The target is a bacterial RepB family plasmid replication initiator protein.

Target sequence: MSLKEILYKDNDIIMIEENEINSLLSLQLAFNYILKEAQAFYKMENTETVFSIEISSLIKFCGSNKKDHNSMIINTLRKLLTTEIKVVNGKYLTVFTFLSQYEIKEKKIYLECPSTVRERLRKSNYYTALNFDLLNLFKSKYSLKIYEIVKRYNFSTPKISIDKFQKITGYPNSYKNNDIT

Starting minibinder sequence: MYERLVKAVKEYLKEKKGIELSDEQAKAVAKAIMMLLAAKQGLEFEEIDKKDYSDEELYELAKNYFD

Here is the predicted structure of the unmutated complex.
């Protein structure tokens, strides 16, 4: 299998603390799929701001064949509409959500990102290249998020504190009582 | 253990998924596995690299990251 597909993911987004979007593997996968589609759309030079995704393609990437896939889609879209992404740049705080609107119609989802997101995706000059074909192979949300962090530091040893690592990944501390007692 | 884990990752994905990773791709995955392992044990990355794992254990670490 060729590993030719690349997701260029914003470094500030990779490094955000655990939130509603990255708290579940299925949500992380759905977000990364939608991000890749949004980036492809907004890099084209056109005036339209609404793009579409085949629902079946999203479900296939997330690996869900269960009867609850409609619930997963709606939960994903709701979280992308409501979850704050916070970026601090010096003294400036920028807060946005990934989506500004969505519409589910027949077999498609119609999506629009806020102008701030559209600008970031169109001119991705602070990003990390991820092997998109690997993303849906990881077992857990931790596997996926840690891969993103490692790629973010690809030419250097990852040197982040355990505290920062846990805040970004949501990974709990080692339990000393399970090893000691 | 890092370089041996890189090899184990390449073997697992080729054997089980039919995917051939470049060295750079496999190195990124191996580093991610070691970071997860370090977090589980409350250790630094360098301390995990010194651990004495068998080839079978390294293959299982690679398997568990994907399976």
């Amino acid at each position: 299998m060729s590993l030719k597909e690349i997701l260029y993911k914003d470094n500030d987004i990779i490094m955000i603390e655990e939130n509603e979007i990255n708290s579940l593997l299925s949500l992380q996968l759905a977000f990364n799929y939608i991000l890749k589609e949004a980036q492809a759309f907004y890099k084209m030079e056109n005036t339209e701001t609404v793009f579409s995704i085949e629902i079946s393609s999203l479900i296939k990437f997330c690996g869900s064949n269960k009867k609850d896939h409609n619930s997963m889609i709606i939960n994903t879209l709701r979280k992308l509409l409501t979850t704050e992404i916070k970026v601090v740049n010096g003294k400036y705080l920028t807060v946005f959500t990934f989506l500004s609107q969505y519409e589910i119609k027949e077999k498609k989802i119609y999506l629009e990102c806020p102008s701030t997101v559209r600008e970031r995706l169109r001119k991705s000059n602070y990003y990390t290249a991820l092997n998109f074909d690997l993303l849906n192979l990881f077992k857990s949300k931790y596997s996926l998020k840690i891969y993103e962090i490692v790629k973010r530091y690809n030419f250097s040893t990852p040197k982040i504190s355990i505290d920062k690592f846990q805040k970004i990944t949501g990974y709990p501390n080692s339990y000393k009582n399970n090893d000691i007692t | 253990m890092y370089e041996r884990l890189v090899k184990a990752v390449k073997e697992y994905l080729k054997e089980k998924k039919g995917i051939e990773l470049s060295d750079e791709q496999a190195k990124a995955v191996a580093k991610a596995i070691m970071m997860l392992l370090a977090a589980k044990q409350g250790l630094e990355f360098e301390e995990i690299d010194k651990k004495d794992y068998s080839d079978e254990e390294l293959y299982e670490l690679a398997k568990n990251y994907f399976d």

Every structure here, and every gain, loss or lack of change in binding, is a computational estimate rather than a measurement.

## Candidate 1: Ala28Gly

Ala28, in the binder's second helix, rests against the target's Lys151. With glycine in its place, the design is expected to be a weaker binder.

Gly28 only grazes the target's Tyr147, Val150 and Phe155. Losing the methyl group probably leaves a gap, and glycine also tends to destabilize helices. The starting design remains the baseline.

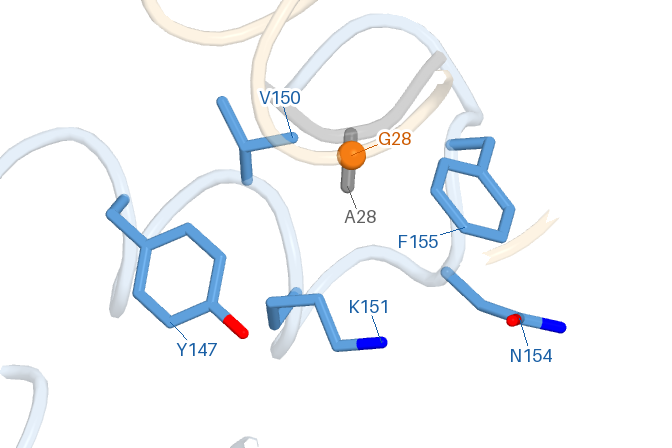
Ala28Gly beside the target's Tyr147, Val150, Lys151 and Phe155, with the old side chain gray, the new one orange and target residues blue. Dashes in these pictures mark polar contacts in a single prediction; the text goes by what most predictions agree on, which may be fewer bonds.

## Candidate 2: Ile19Lys + Ala32Asp

The binder's Ile19 lies in a loop and brushes the target's Leu137, while Ala32, in helix 2, sits against the target's Ile146 and Val150. Changing both gives what is expected to be a far weaker binder.

No reliable bound structure emerges. Aspartate would put a charge against hydrocarbon side chains, which is a plausible cause, though this pair cannot separate the mutations. Neither is kept.

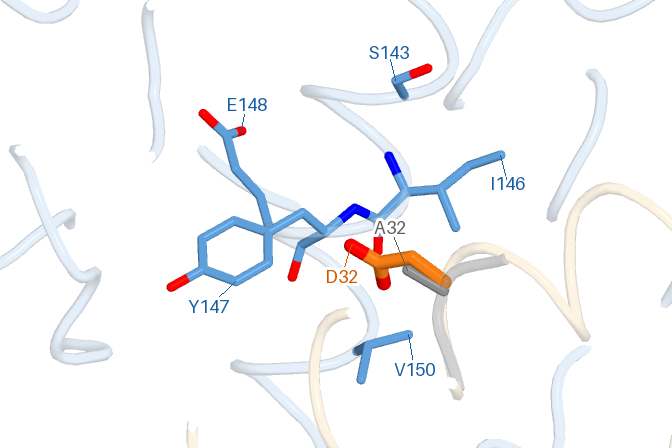
Ala32Asp overlaid on the baseline's pose, near the target's Ile146, Tyr147 and Val150.

## Candidate 3: Ala39Leu

Further along helix 2, the binder's Ala39 touches the target's Phe165 and Tyr171 and makes a backbone hydrogen bond to Ser174. The leucine version is expected to be a stronger binder.

Leu39 keeps both aromatic neighbors and also reaches the target's Ile146. The Ser174 bond disappears, as does a contact between the binder's Met35 and the target's Val150, but leucine seems to repay this by filling hydrophobic space that alanine left empty. This becomes the baseline.

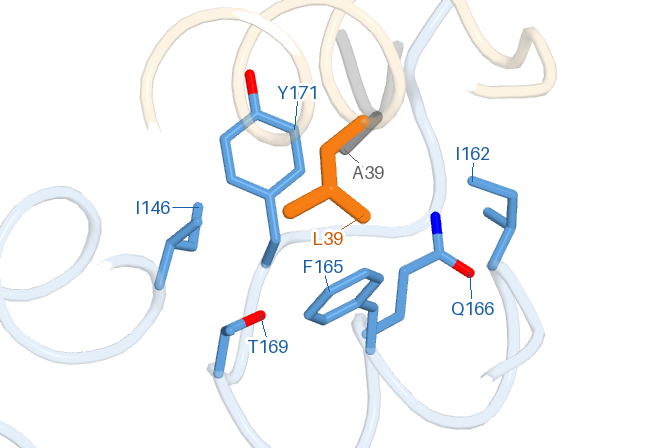
Ala39Leu among the target's Ile146, Phe165 and Tyr171.

## Candidate 4: Leu36Glu

One helical turn back, the binder's Leu36 leans on the target's Ile146. Glutamate here is expected to make a weaker binder.

Glu36 hydrogen-bonds to the target's Ser143 and lies against Ile146 and Tyr171. The new bond probably cannot cover the cost of drawing a carboxylate out of water into such oily surroundings. Leu36 stays.

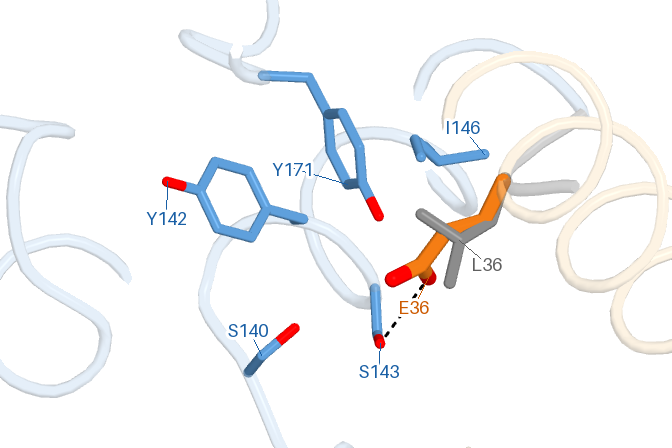
Leu36Glu with the target's Ser143, Ile146 and Tyr171.

## Candidate 5: Ile19Lys + Leu36Glu

In the current baseline, the binder's Ile19 touches the target's Leu3 and Leu137, and Leu36 contacts Ile146. Again, a weaker binder is expected.

Lys19 holds on to Leu137 alone, and Glu36 meets Ile146 and Tyr171 without the Ser143 bond. Since Leu36Glu is unfavorable by itself, it is the likelier cause, and the lysine does not rescue it. The baseline stands.

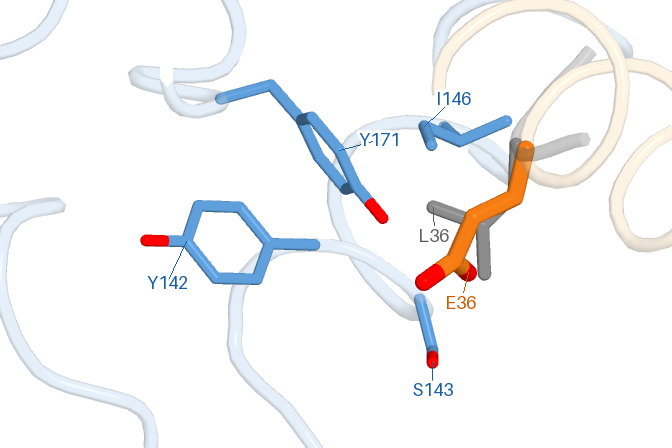
Leu36Glu near the target's Tyr142, Ser143, Ile146 and Tyr171.

## Candidate 6: Asp67Arg

Asp67, the binder's C-terminal residue, makes only glancing contact with the target's Lys139. Swapping it for arginine yields what is expected to be a stronger binder.

Arg67 lies against the target's Phe138 and forms a backbone-to-backbone hydrogen bond with Leu137. Elsewhere, the binder's Lys27, Ala28 and Lys31 pick up contacts with the target's Phe155. Charge alone would favor aspartate beside Lys139, so the benefit more likely comes from a longer side chain that helps seat the tail on this target loop. Arg67 joins Leu39 in the baseline.

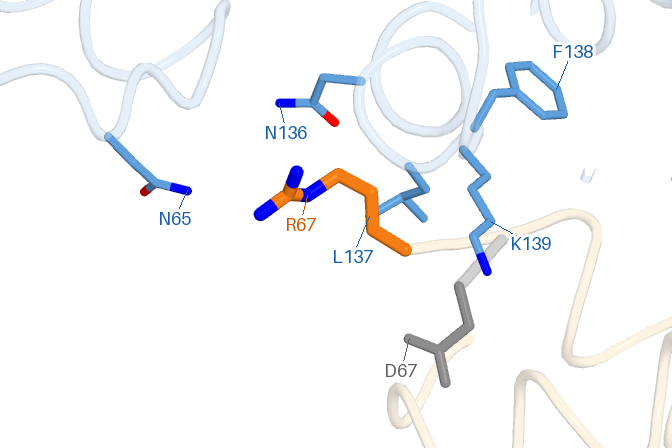
Asp67Arg alongside the target's Asn136, Leu137, Phe138 and Lys139.

## Candidate 7: Tyr65Met

Tyr65, in the binder's fourth helix, nestles against the target's Phe138 and Ser143. It also hydrogen-bonds to Ser143's backbone, and its own backbone pairs with that of Lys139. With methionine, the design is expected to bind about equally well.

Met65 loses the Ser143 hydrogen bond but preserves the rest. A bulky nonpolar side chain appears to be enough here. With nothing gained, the baseline keeps tyrosine.

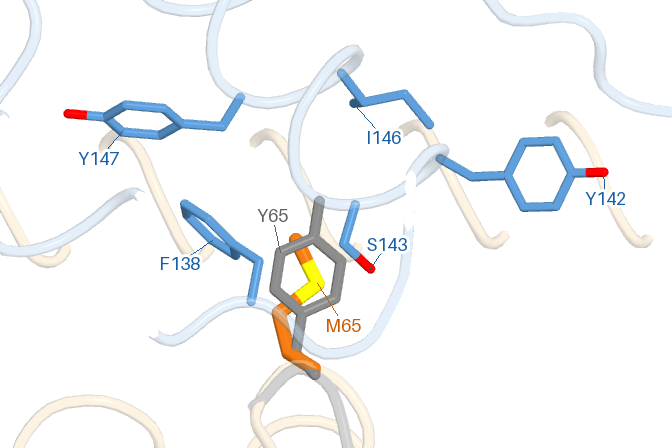
Tyr65Met next to the target's Phe138, Ser143 and Tyr147.

## Candidate 8: Ile19Lys

The binder's Ile19, now touching the target's Leu3, is changed on its own. Predicted binding is essentially unchanged.

Lys19 contacts the target's Leu137 instead. The binder's Leu39 gains the target's Gln166, while its Glu24 and Lys27 let go of Phe155. Lysine's hydrocarbon stem can probably stand in for isoleucine while its charged tip stays in water. The mutation is not adopted here.

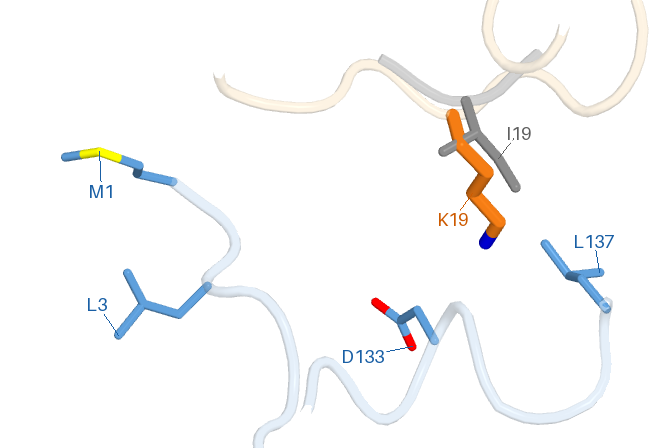
Ile19Lys near the target's Met1, Leu3, Asp133 and Leu137.

## Candidate 9: Tyr65Phe + Arg67Gln

Both of these binder residues touch the target's Phe138. Tyr65 also bonds to the backbones of Lys139 and Ser143, and Arg67 to that of Leu137. The double mutant is expected to be neither a stronger nor a weaker binder.

Phe65, lacking a hydroxyl, gives up the Ser143 bond but retains its other contacts. Gln67 keeps the Leu137 bond, lies along the target's Leu137, Phe138 and Lys139, and adds a hydrogen bond to Phe138's backbone. This suggests that position 67 needs no positive charge, although the two mutations could offset each other. The baseline is unchanged.

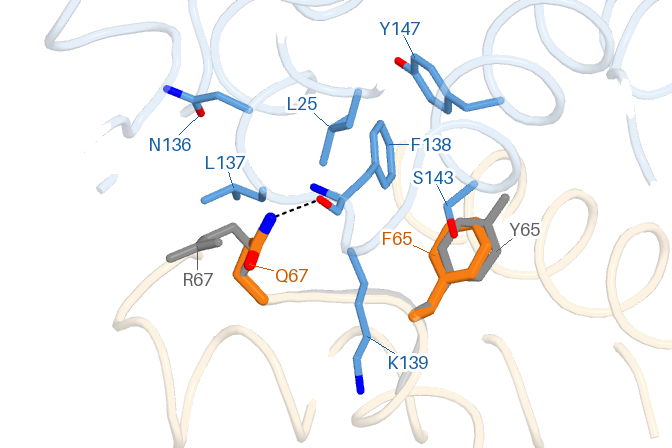
Tyr65Phe and Arg67Gln around the target's Leu137, Phe138, Lys139 and Ser143.

## Candidate 10: Leu43Lys

Leu43 sits in the binder loop after helix 2 and has no lasting contact with the target. Lysine leaves the expected binding about where it was.

Lys43 just skims the target's Ile180, so the position probably lies too far out to matter much. Leucine is retained.

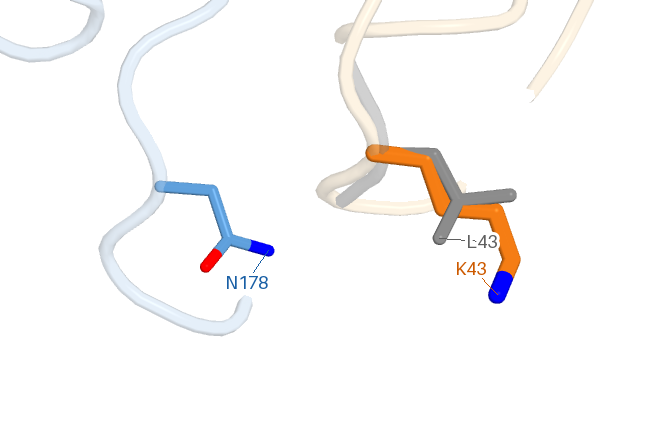
Leu43Lys with the target's Asn178.

## Candidate 11: Ala32Glu + Lys40Asp

In helix 2, the binder's Ala32 fits against the target's Ile146 and Tyr147, while Lys40 has only a faint contact with Tyr171. The result is expected to be a much weaker binder.

The complex cannot be modelled with confidence. Both candidates with an acid at position 32 behave this way, hinting that this snug hydrophobic spot rejects added charge or bulk. Each carries a second mutation, however, and the charge reversal at 40 may contribute. Both changes are dropped.

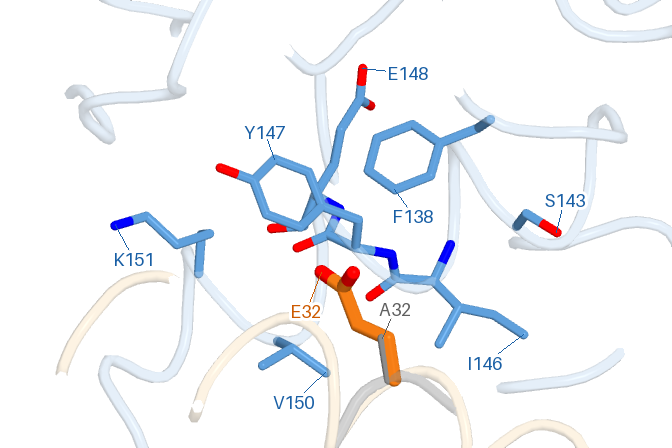
Ala32Glu superimposed on the baseline's pose, beside the target's Ile146, Tyr147 and Val150.

## Candidate 12: Tyr65Lys

The binder's Tyr65 covers the target's Phe138 and Ser143 and bonds to the backbones of Lys139 and Ser143. Lysine in this position is expected to give a weaker binder.

Of those contacts, only the backbone bond with Lys139 survives. Methionine and phenylalanine both preserve the packing against Phe138 and Ser143, so its loss is the likely problem: a charged side chain is poorly suited to this patch. Tyr65 remains.

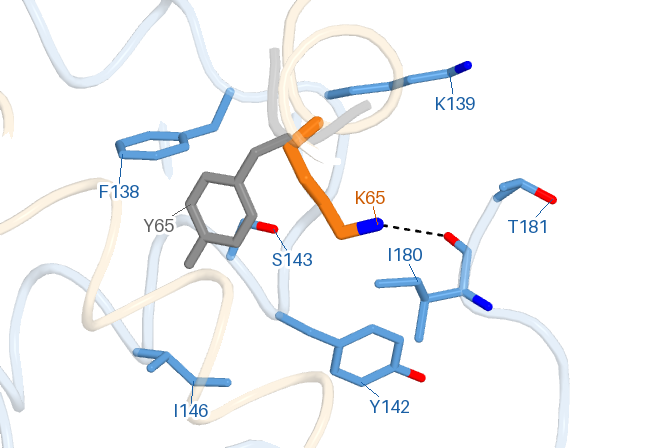
Tyr65Lys near the target's Phe138, Lys139 and Ser143.

## Candidate 13: Ile19Leu + Phe66Tyr

The binder's Ile19 contacts the target's Leu3, and Phe66, in the binder's tail, rests on Leu137 and Phe138. This pair is expected to be a far weaker binder.

Both new residues keep the same partners, so the contacts do not explain the drop. Position 19 tolerates even lysine, which casts some suspicion on a hydroxyl being buried at 66, but neither mutation is tested alone. The baseline holds.

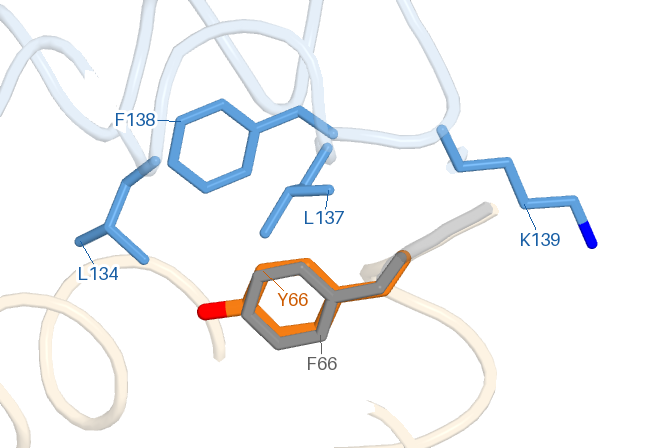
Phe66Tyr with the target's Leu134, Leu137 and Phe138.

## Candidate 14: Leu13Tyr + Glu20Lys

Leu13, in the binder's first helix, lightly touches the target's Leu134, and the loop residue Glu20 pairs backbones with the target's Met1. A much weaker binder is expected from changing the two.

Tyr13 reaches the target's Leu134 and Leu137, but Lys20 has no stable partner. The binder's Gly18 also loses its bond to Met1, and its Lys27 and Lys31 lose the target's Phe155. The larger ring or the reversed charge may shift how the binder sits. Neither is carried forward.

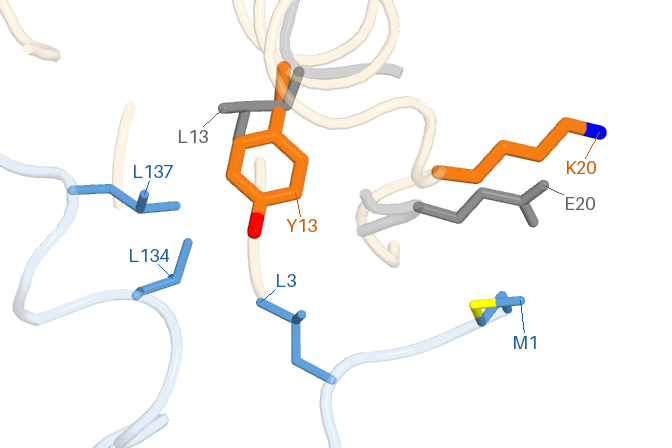
Leu13Tyr and Glu20Lys near the target's Met1, Leu3, Leu134 and Leu137.

## Candidate 15: Tyr2Glu + Ile19Lys

The binder's Tyr2 makes no steady contact with the target, while Ile19 touches the target's Leu3. Together, the mutations are expected to produce a stronger binder.

Lys19 now spans the target's Leu3 and Leu137. The binder's Lys31 gains packing with the target's Phe155, Leu39 reaches Gln166, and Lys40 forms a backbone bond with Asn177.

Ile19Lys alone is neutral on this same baseline, so the gain appears to need Glu2, by itself or in combination. Glu2 stays clear of the target, and its effect is presumably indirect, perhaps because a negative charge suits the start of a helix. Both mutations enter the baseline.

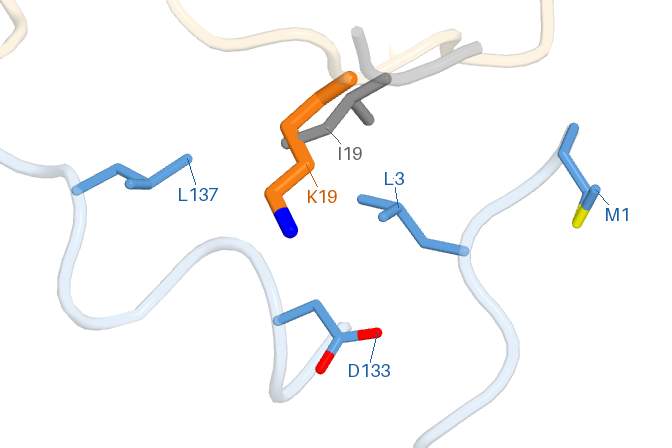
Ile19Lys beside the target's Met1, Leu3, Asp133 and Leu137.

## Candidate 16: Leu36Ile

The binder's Leu36 now contacts both Ile146 and Tyr171 of the target. Its isomer isoleucine is expected to make a far weaker binder.

Ile36 keeps Ile146 but loses Tyr171. The binder's Val29 and Ala32 also lose the target's Tyr147, though Ala28 picks it up. Isoleucine branches closer to the backbone, which may disturb the seating of helix 2, so shape seems to matter here as well as hydrophobicity. Leucine stays.

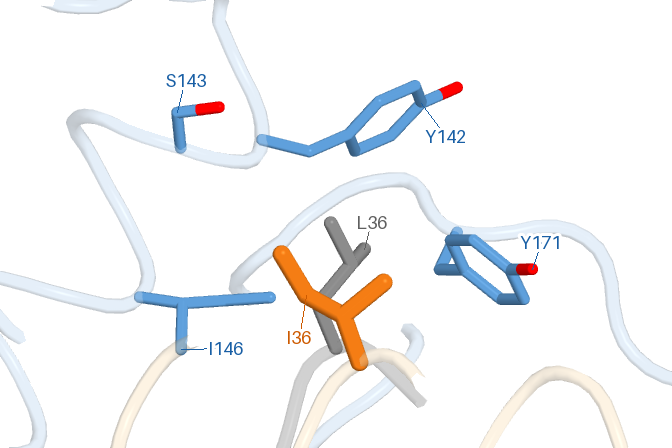
Leu36Ile among the target's Ser143, Ile146 and Tyr171.

## What the target wants

The best design is candidate 15, which carries Tyr2Glu + Ile19Lys + Ala39Leu + Asp67Arg. It is expected to be a far stronger binder than the starting design, and its interface is predicted with confidence.

Final sequence: MEERLVKAVKEYLKEKKGKELSDEQAKAVAKAIMMLLALKQGLEFEEIDKKDYSDEELYELAKNYFR

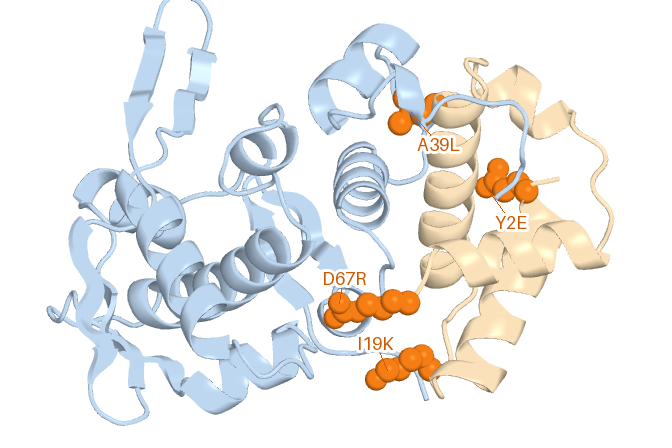
The final complex, with the target pale blue, the binder pale orange and the side chains that differ from the start as orange spheres.

The predictions favor a closely fitted, nonpolar face on the binder's helix 2. That means alanine at 28 against the target's Lys151 and Phe155, and alanine at 32 against Ile146 and Tyr147. It also means leucine at 36 against Ile146 and Tyr171, and leucine at 39 among Ile162, Phe165, Gln166 and Tyr171.

The binder's C-terminal end provides a second anchor, on the target's Leu137 through Lys139. Here the predictions favor tyrosine, methionine or phenylalanine at 65, the original phenylalanine at 66, and arginine or possibly glutamine at 67. Toward the edges of the interface, binder positions 19 and 43 accept lysine, and glutamate at 2 is favored alongside Lys19.

The changes to avoid in the binder are glycine at 28, glutamate or isoleucine at 36, and lysine at 65. Acids at 32 also look risky, as do Asp40, Tyr66, Leu19, Tyr13 and Lys20, though all of these are seen only in pairs.